Scientist: What surface of the target does this minibinder cover?

Colleague: A largely hydrophobic patch of helices, strands and loops on an SH3 domain-containing protein from Cyclobacteriaceae. The structures and binding changes we discuss are all computed predictions, not measurements.

Scientist: The target sequence is: MKSTILLLVICIFLSSCNYNKLEGTFIYTEVPKEKKKDESLFGWGVELGKEIACSSIGVITFKNGKCYYSMSFFGVKQDMKVDYHIENGIIYINSNMFNKGGVGLFELVDNNTITYQGCIFKRDDLSKYKEGKTSSKVNLRAGPGTNHDILKSLDKDTEIFLIERKGEWVKVRANWKEGYIHQDFIKAD

The starting binder, 65 residues long, is: MKIFDFLESDDDEDYTMEDLSGDVLQAAFALSDYFKENGASESEFEEILKRIEKKFNKLVKKIKK

Co-folded model of the target and the binder:
Amino acid sequence: MKSTILLLVICIFLSSCNYNKLEGTFIYTEVPKEKKKDESLFGWGVELGKEIACSSIGVITFKNGKCYYSMSFFGVKQDMKVDYHIENGIIYINSNMFNKGGVGLFELVDNNTITYQGCIFKRDDLSKYKEGKTSSKVNLRAGPGTNHDILKSLDKDTEIFLIERKGEWVKVRANWKEGYIHQDFIKAD
Amino acid sequence: MKIFDFLESDDDEDYTMEDLSGDVLQAAFALSDYFKENGASESEFEEILKRIEKKFNKLVKKIKK
Repeated sequence: MKSTILLLVICIFLSSCNYNKLEGTFIYTEVPKEKKKDESLFGWGVELGKEIACSSIGVITFKNGKCYYSMSFFGVKQDMKVDYHIENGIIYINSNMFNKGGVGLFELVDNNTITYQGCIFKRDDLSKYKEGKTSSKVNLRAGPGTNHDILKSLDKDTEIFLIERKGEWVKVRANWKEGYIHQDFIKAD
Repeated sequence: MKIFDFLESDDDEDYTMEDLSGDVLQAAFALSDYFKENGASESEFEEILKRIEKKFNKLVKKIKK
């Protein structure tokens, strides 16, 4: 009887001690860009460098007081598990990967969004979406319709996650980029 | 960190995969500064990327020894 009461008190106390901790997975999400600026060589190189850096981080998971991420460059990948803490909306990850140069900090913008040096990571759980593949080479568009800008072209058999249906168009995620493709170019499973 | 700092740095005895990943990550962010300052062609970008990859692979082998 006394041991049962002590165990119940310990469980209650442990479940209520969650100060400045995160739970969940945050996934790099490349948002569509408005094409109103000059796309000179400078603009092209600037955007590509950032995309390489952001995608090399890719995914950051917080679970049970730990931060999980991968070091992924040039085909070399190693999963990491490190300590972190949060202070005034800043996430301090205890890793030399993110602390080099003192250039930027991870910022918790809101409950669903983290930023780092211009990279945007959005809370998501990709396991809830159906997987599919493109059935042919197809344009990924900024909106549901051929009247929307083409963001990029996807090769046949590109792996995609099916996020949301908008009429005959489906919002998908291909790697780190979200956009729309017509349902006729999707083969599920 | 600037791009040439990584490419021209000497190895450190206590250099880890976390250090290497941090240096490469910051070099990738710094590509924009390099192009802004120097004006670079697509072939120059590819050459710099190849130099980064070569240095990375060399350091990975050293770290894993």

Each mutant is made from the running best and compared with it. So if I introduce tryptophan in place of the binder's Phe56, does binding go down?

Colleague: No, it is predicted to hold steady. Either ring, projecting from helix 3, lies against the target's Phe73, Phe74 and Val76, so the extra bulk seems to add little. Phenylalanine stays.

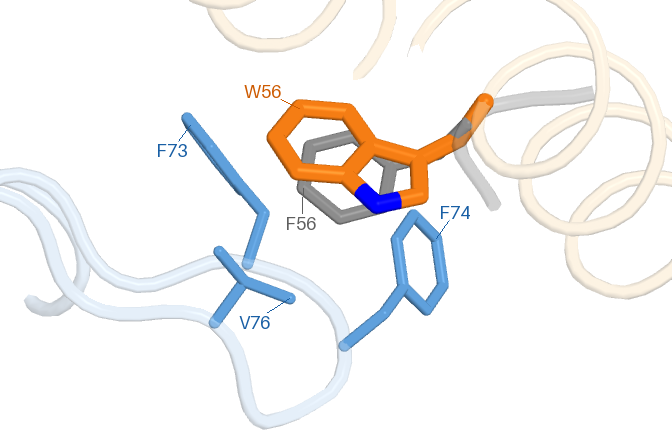
Tryptophan in place of Phe56, with the old side chain gray, the new one orange, and target residues Phe73, Phe74 and Val76 blue. Throughout, dashed lines are the polar contacts of just the one model drawn; a bond that most other predictions lack is treated as absent in the text.

Scientist: Does phenylalanine in place of Leu25, in helix 2, help or hurt?

Colleague: Neither, in the prediction. Leucine meets the target's Ala53, Ile57, Met97 and Phe98. The ring trades Met97 for Met71, Phe73 and Tyr116, while binder Gln26 switches a hydrogen bond from target Gln117 to the Met97 backbone. These changes may cancel out, and leucine stays.

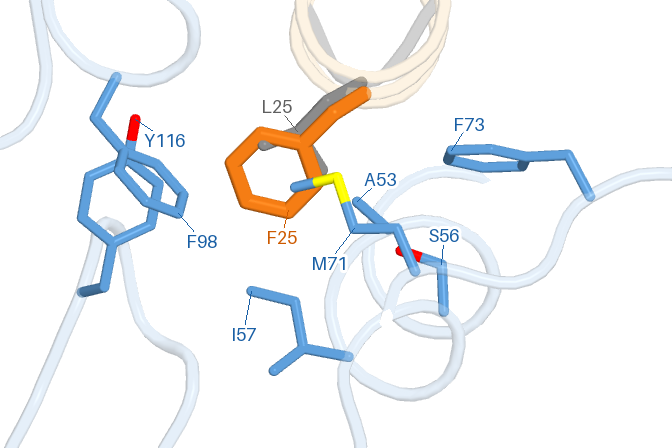
Phenylalanine in place of Leu25, with target Ala53, Ile57, Met71, Phe73, Phe98 and Tyr116.

Scientist: Suppose someone swaps in proline in place of Glu53, in helix 3. Would that be an upgrade for binding?

Colleague: No, a predicted downgrade. Both residues touch target Phe74, but the binder's Glu42 and Leu49 lose the target's Trp44 and Ile52, respectively. Proline lacks the backbone hydrogen that helices use for bonding, so it may distort this one.

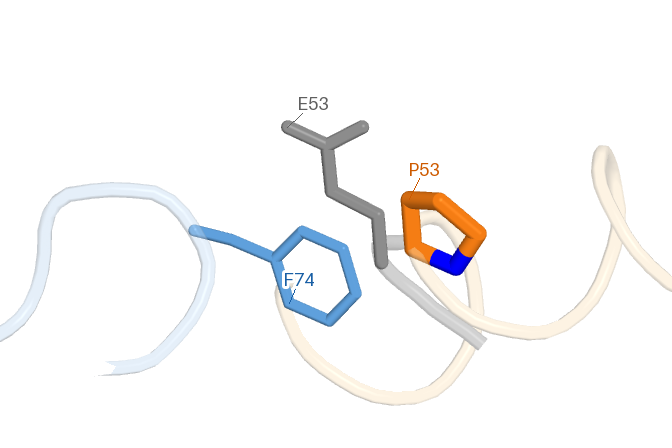
Proline in place of Glu53, with target Phe74.

Scientist: Tell me whether the mutant with aspartate in place of Glu53 gains or loses affinity for the target.

Colleague: It loses a great deal of predicted affinity, and no reliable bound arrangement emerges. The charge is unchanged, so perhaps glutamate's longer reach toward target Phe74 matters. Aspartate, like proline, is also a poorer helix former.

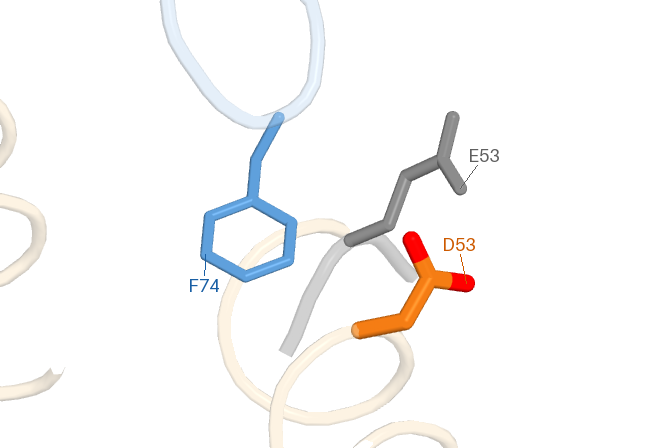
Aspartate in place of Glu53, with target Phe74.

Scientist: If I introduce phenylalanine in place of the binder's Ile52, also in helix 3, does binding go down?

Colleague: Yes, modelled binding drops. The ring meets target Phe74 just as isoleucine does. Elsewhere, binder Met17 gains target Gln78 and binder Ser32 loses target Val46. The contacts don't clearly explain the drop.

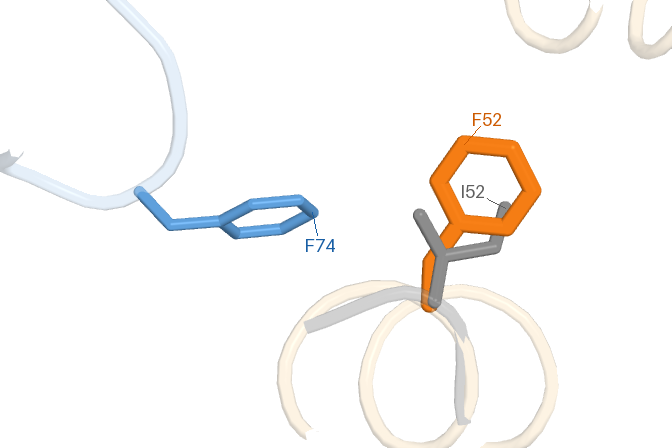
Phenylalanine in place of binder Ile52, with target Phe74.

Scientist: Does isoleucine in place of Glu18, together with proline in place of Ser41, help or hurt?

Colleague: It hurts predicted binding badly, leaving the binder's placement uncertain. Glu18, in helix 2, rests on target Met80 and Asn96 and hydrogen bonds to the backbone of Asn96 and Met97. Ser41, in a loop, only grazes target Leu41. Isoleucine's side chain cannot hydrogen bond and proline restricts the loop, so either mutation could be responsible.

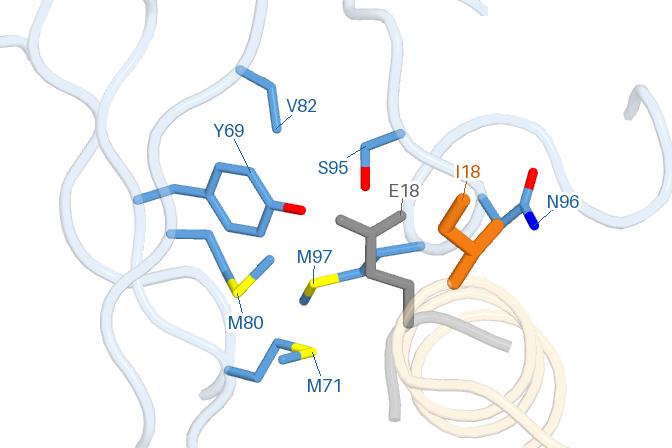
Isoleucine in place of Glu18, overlaid on the earlier design's pose, with target Met80, Ser95, Asn96 and Met97.

Scientist: Suppose someone puts phenylalanine in place of Ser21, in helix 2. Is that an upgrade?

Colleague: Yes, a large predicted upgrade. Serine touches the target's Met71, Phe73 and Met97. Phenylalanine keeps those and reaches Ser72, Val76, Lys77 and Gln78 along the strands, probably burying surface that a small polar residue leaves open. This mutant becomes the running best.

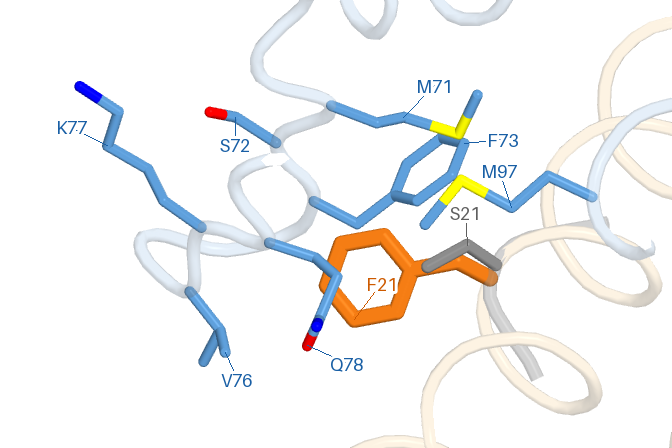
Phenylalanine in place of Ser21, with target Met71, Phe73, Val76, Gln78 and Met97.

Scientist: Tell me whether affinity rises or falls with asparagine in place of Leu25 and aspartate in place of Gln26.

Colleague: Computed affinity falls. Asparagine hydrogen bonds to target Ser56 and the Ala53 backbone, but gives up leucine's contacts with Ile57 and Phe98. Aspartate loses glutamine's hydrogen bonds to target Tyr116 and Gln117. The new bonds apparently cannot cover these losses, though the blame can't be divided between the mutations.

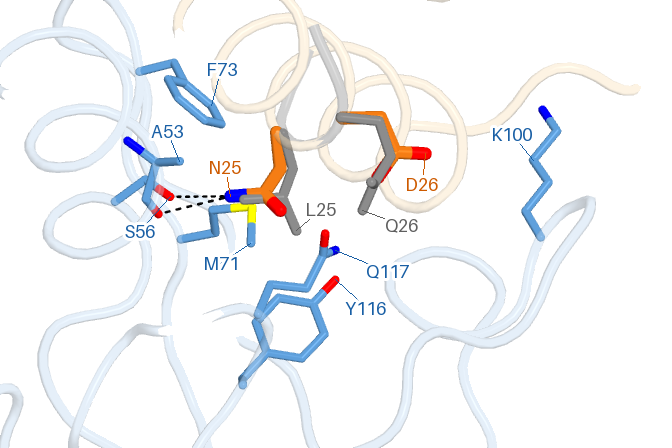
Asparagine in place of Leu25 and aspartate in place of Gln26, with target Ala53, Ser56, Tyr116 and Gln117.

Scientist: So if I introduce arginine in place of Lys2 and isoleucine in place of Leu25, does binding go down?

Colleague: Yes, it is expected to drop. Binder position 2, in a loop, only skims the target either way. Isoleucine keeps target Ile57, Met71 and Phe73 and adds Met97, but loses Ala53 and Phe98. Branching near the backbone may fit less well here, although that mutation is not tested alone.

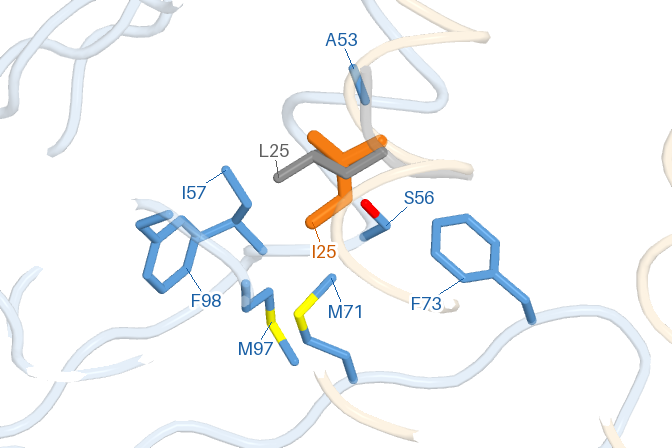
Isoleucine in place of Leu25, with target Ala53, Ile57, Met71, Phe73, Met97 and Phe98.

Scientist: Does glutamine in place of Asp19, in helix 2, help or hurt?

Colleague: Neither, as modelled. Aspartate forms a salt bridge with target Lys100, whereas glutamine makes no lasting contact. That charge pair seems dispensable, perhaps because water competes for it. Aspartate stays.

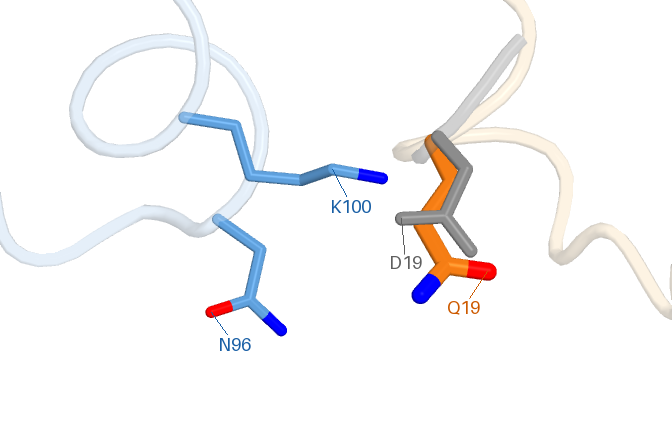
Glutamine in place of Asp19, with target Asn96 and Lys100.

Scientist: Suppose someone tries leucine in place of Phe21. Would that be an upgrade?

Colleague: No, a computed downgrade. Leucine retains target Met71, Gln78 and Met97 but misses Ser72, Phe73, Val76 and Lys77. Taken with serine, this suggests that the site rewards a broad ring beyond simple hydrophobicity.

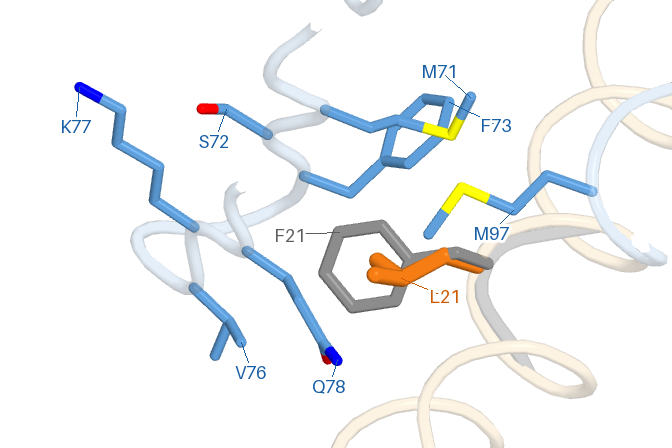
Leucine in place of Phe21, with target Met71, Phe73, Val76, Gln78 and Met97.

Scientist: Tell me whether the mutant with glutamate in place of Phe35, in helix 2, gains or loses affinity.

Colleague: It loses predicted affinity heavily, and cannot be placed on the target with confidence. Phe35 touches only target Gly45, which hardly explains so large an effect. The ring might support the binder's own fold, or a charge might be unwelcome there.

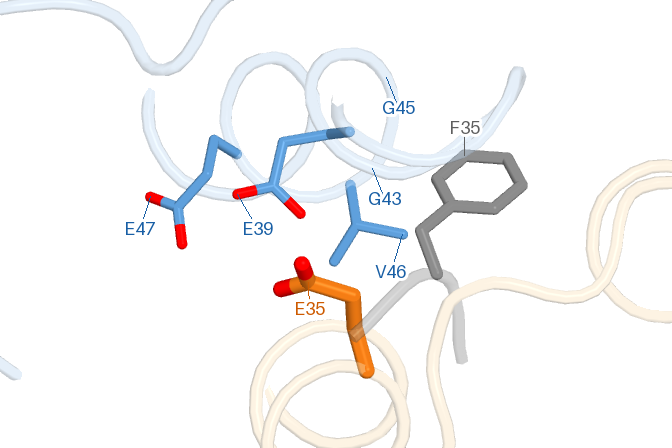
Glutamate in place of Phe35, with target Glu39, Gly45, Val46 and Glu47.

Scientist: And if I introduce valine in place of Phe56, does binding go down?

Colleague: Yes, predicted binding drops sharply. Valine loses target Phe73 and only brushes Phe74 and Val76, while binder Leu49 comes away from target Ile52 and Phe74. Since tryptophan is tolerated, this position appears to need a large side chain, probably aromatic.

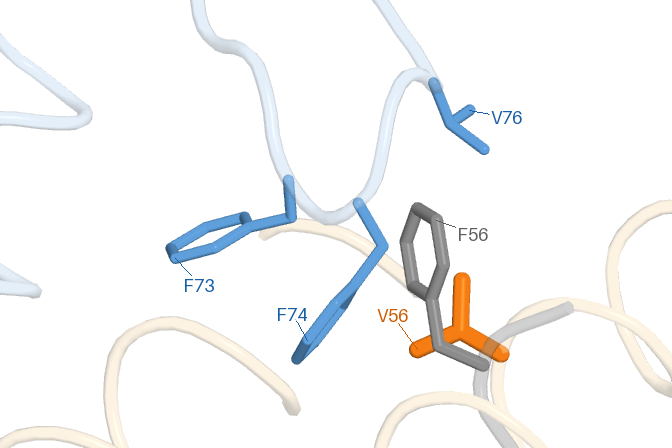
Valine in place of Phe56, with target Phe73, Phe74 and Val76.

Scientist: Does histidine in place of Asp19 help or hurt?

Colleague: Neither; expected binding is about the same. Histidine gives up the salt bridge to target Lys100 and leans on Asn96 instead. Like glutamine, it points to a tolerant position, and the running best is unchanged.

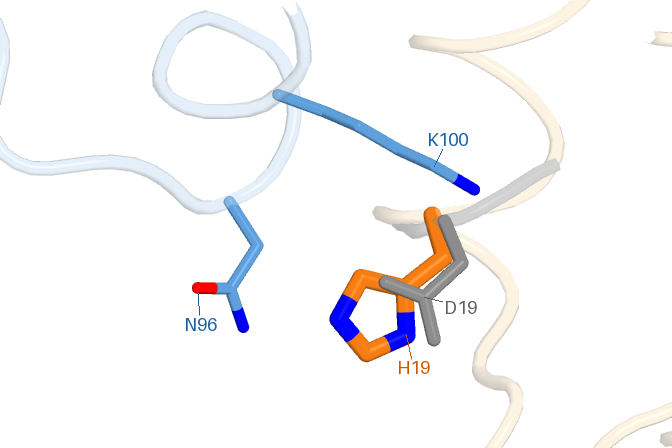
Histidine in place of Asp19, with target Asn96 and Lys100.

Scientist: Suppose someone puts threonine in place of Val24 and phenylalanine in place of Ala28, both in helix 2. Is that an upgrade?

Colleague: Yes, a predicted upgrade, and the new running best. Threonine touches target Phe73 as valine does. Alanine meets only target Ala53, whereas the ring also reaches Gly49, Ile52, Phe73 and Phe74. Elsewhere, binder Phe29 gains target Lys50 and binder Glu42 loses target Trp44. A ring bridging the target's helix and its phenylalanines is a plausible cause, but neither mutation is tested alone.

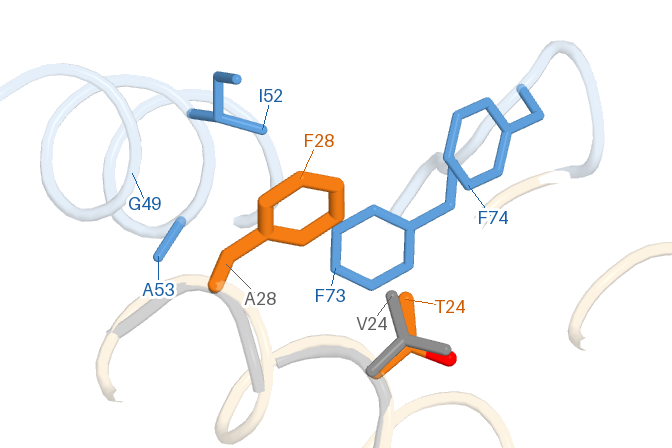
Threonine in place of Val24 and phenylalanine in place of Ala28, with target Gly49, Ile52, Ala53, Phe73 and Phe74.

Scientist: Which design is best overall?

Colleague: That one, carrying Phe21, Thr24 and Phe28. Its predicted binding is far better than the starting design's, and its interface is modelled with confidence. Its sequence is: MKIFDFLESDDDEDYTMEDLFGDTLQAFFALSDYFKENGASESEFEEILKRIEKKFNKLVKKIKK

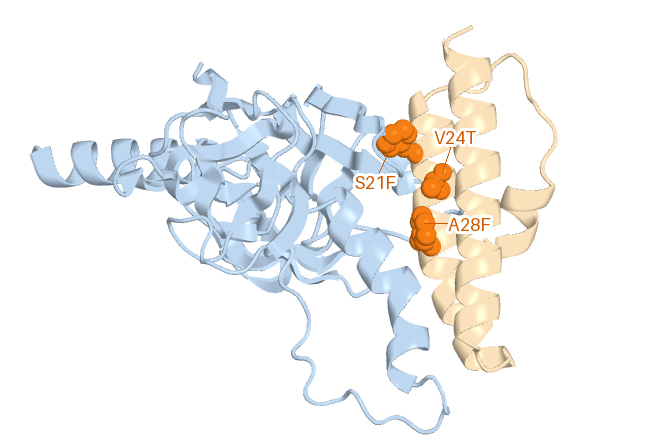
The final complex, with the target pale blue, the binder pale orange, and side chains that differ from the start as orange spheres.

Scientist: So what does this target want from a binder?

Colleague: The predictions favor broad hydrophobic coverage around the target's Phe73 and Phe74. On the binder, that means phenylalanine at 21, a large aromatic at 56, and phenylalanine at 28 paired with threonine at 24. Position 25 takes leucine or phenylalanine, both reaching target Ala53 and Phe98. The binder's Phe35 and Glu53 are worth keeping, as are, less certainly, the hydrogen bonds of Glu18 and Gln26. Position 19 needs no salt bridge.

They disfavor small side chains at binder positions 21 and 56, glutamate at 35, and proline or aspartate at 53. They also disfavor phenylalanine at 52, where the added bulk reaches no new target residue.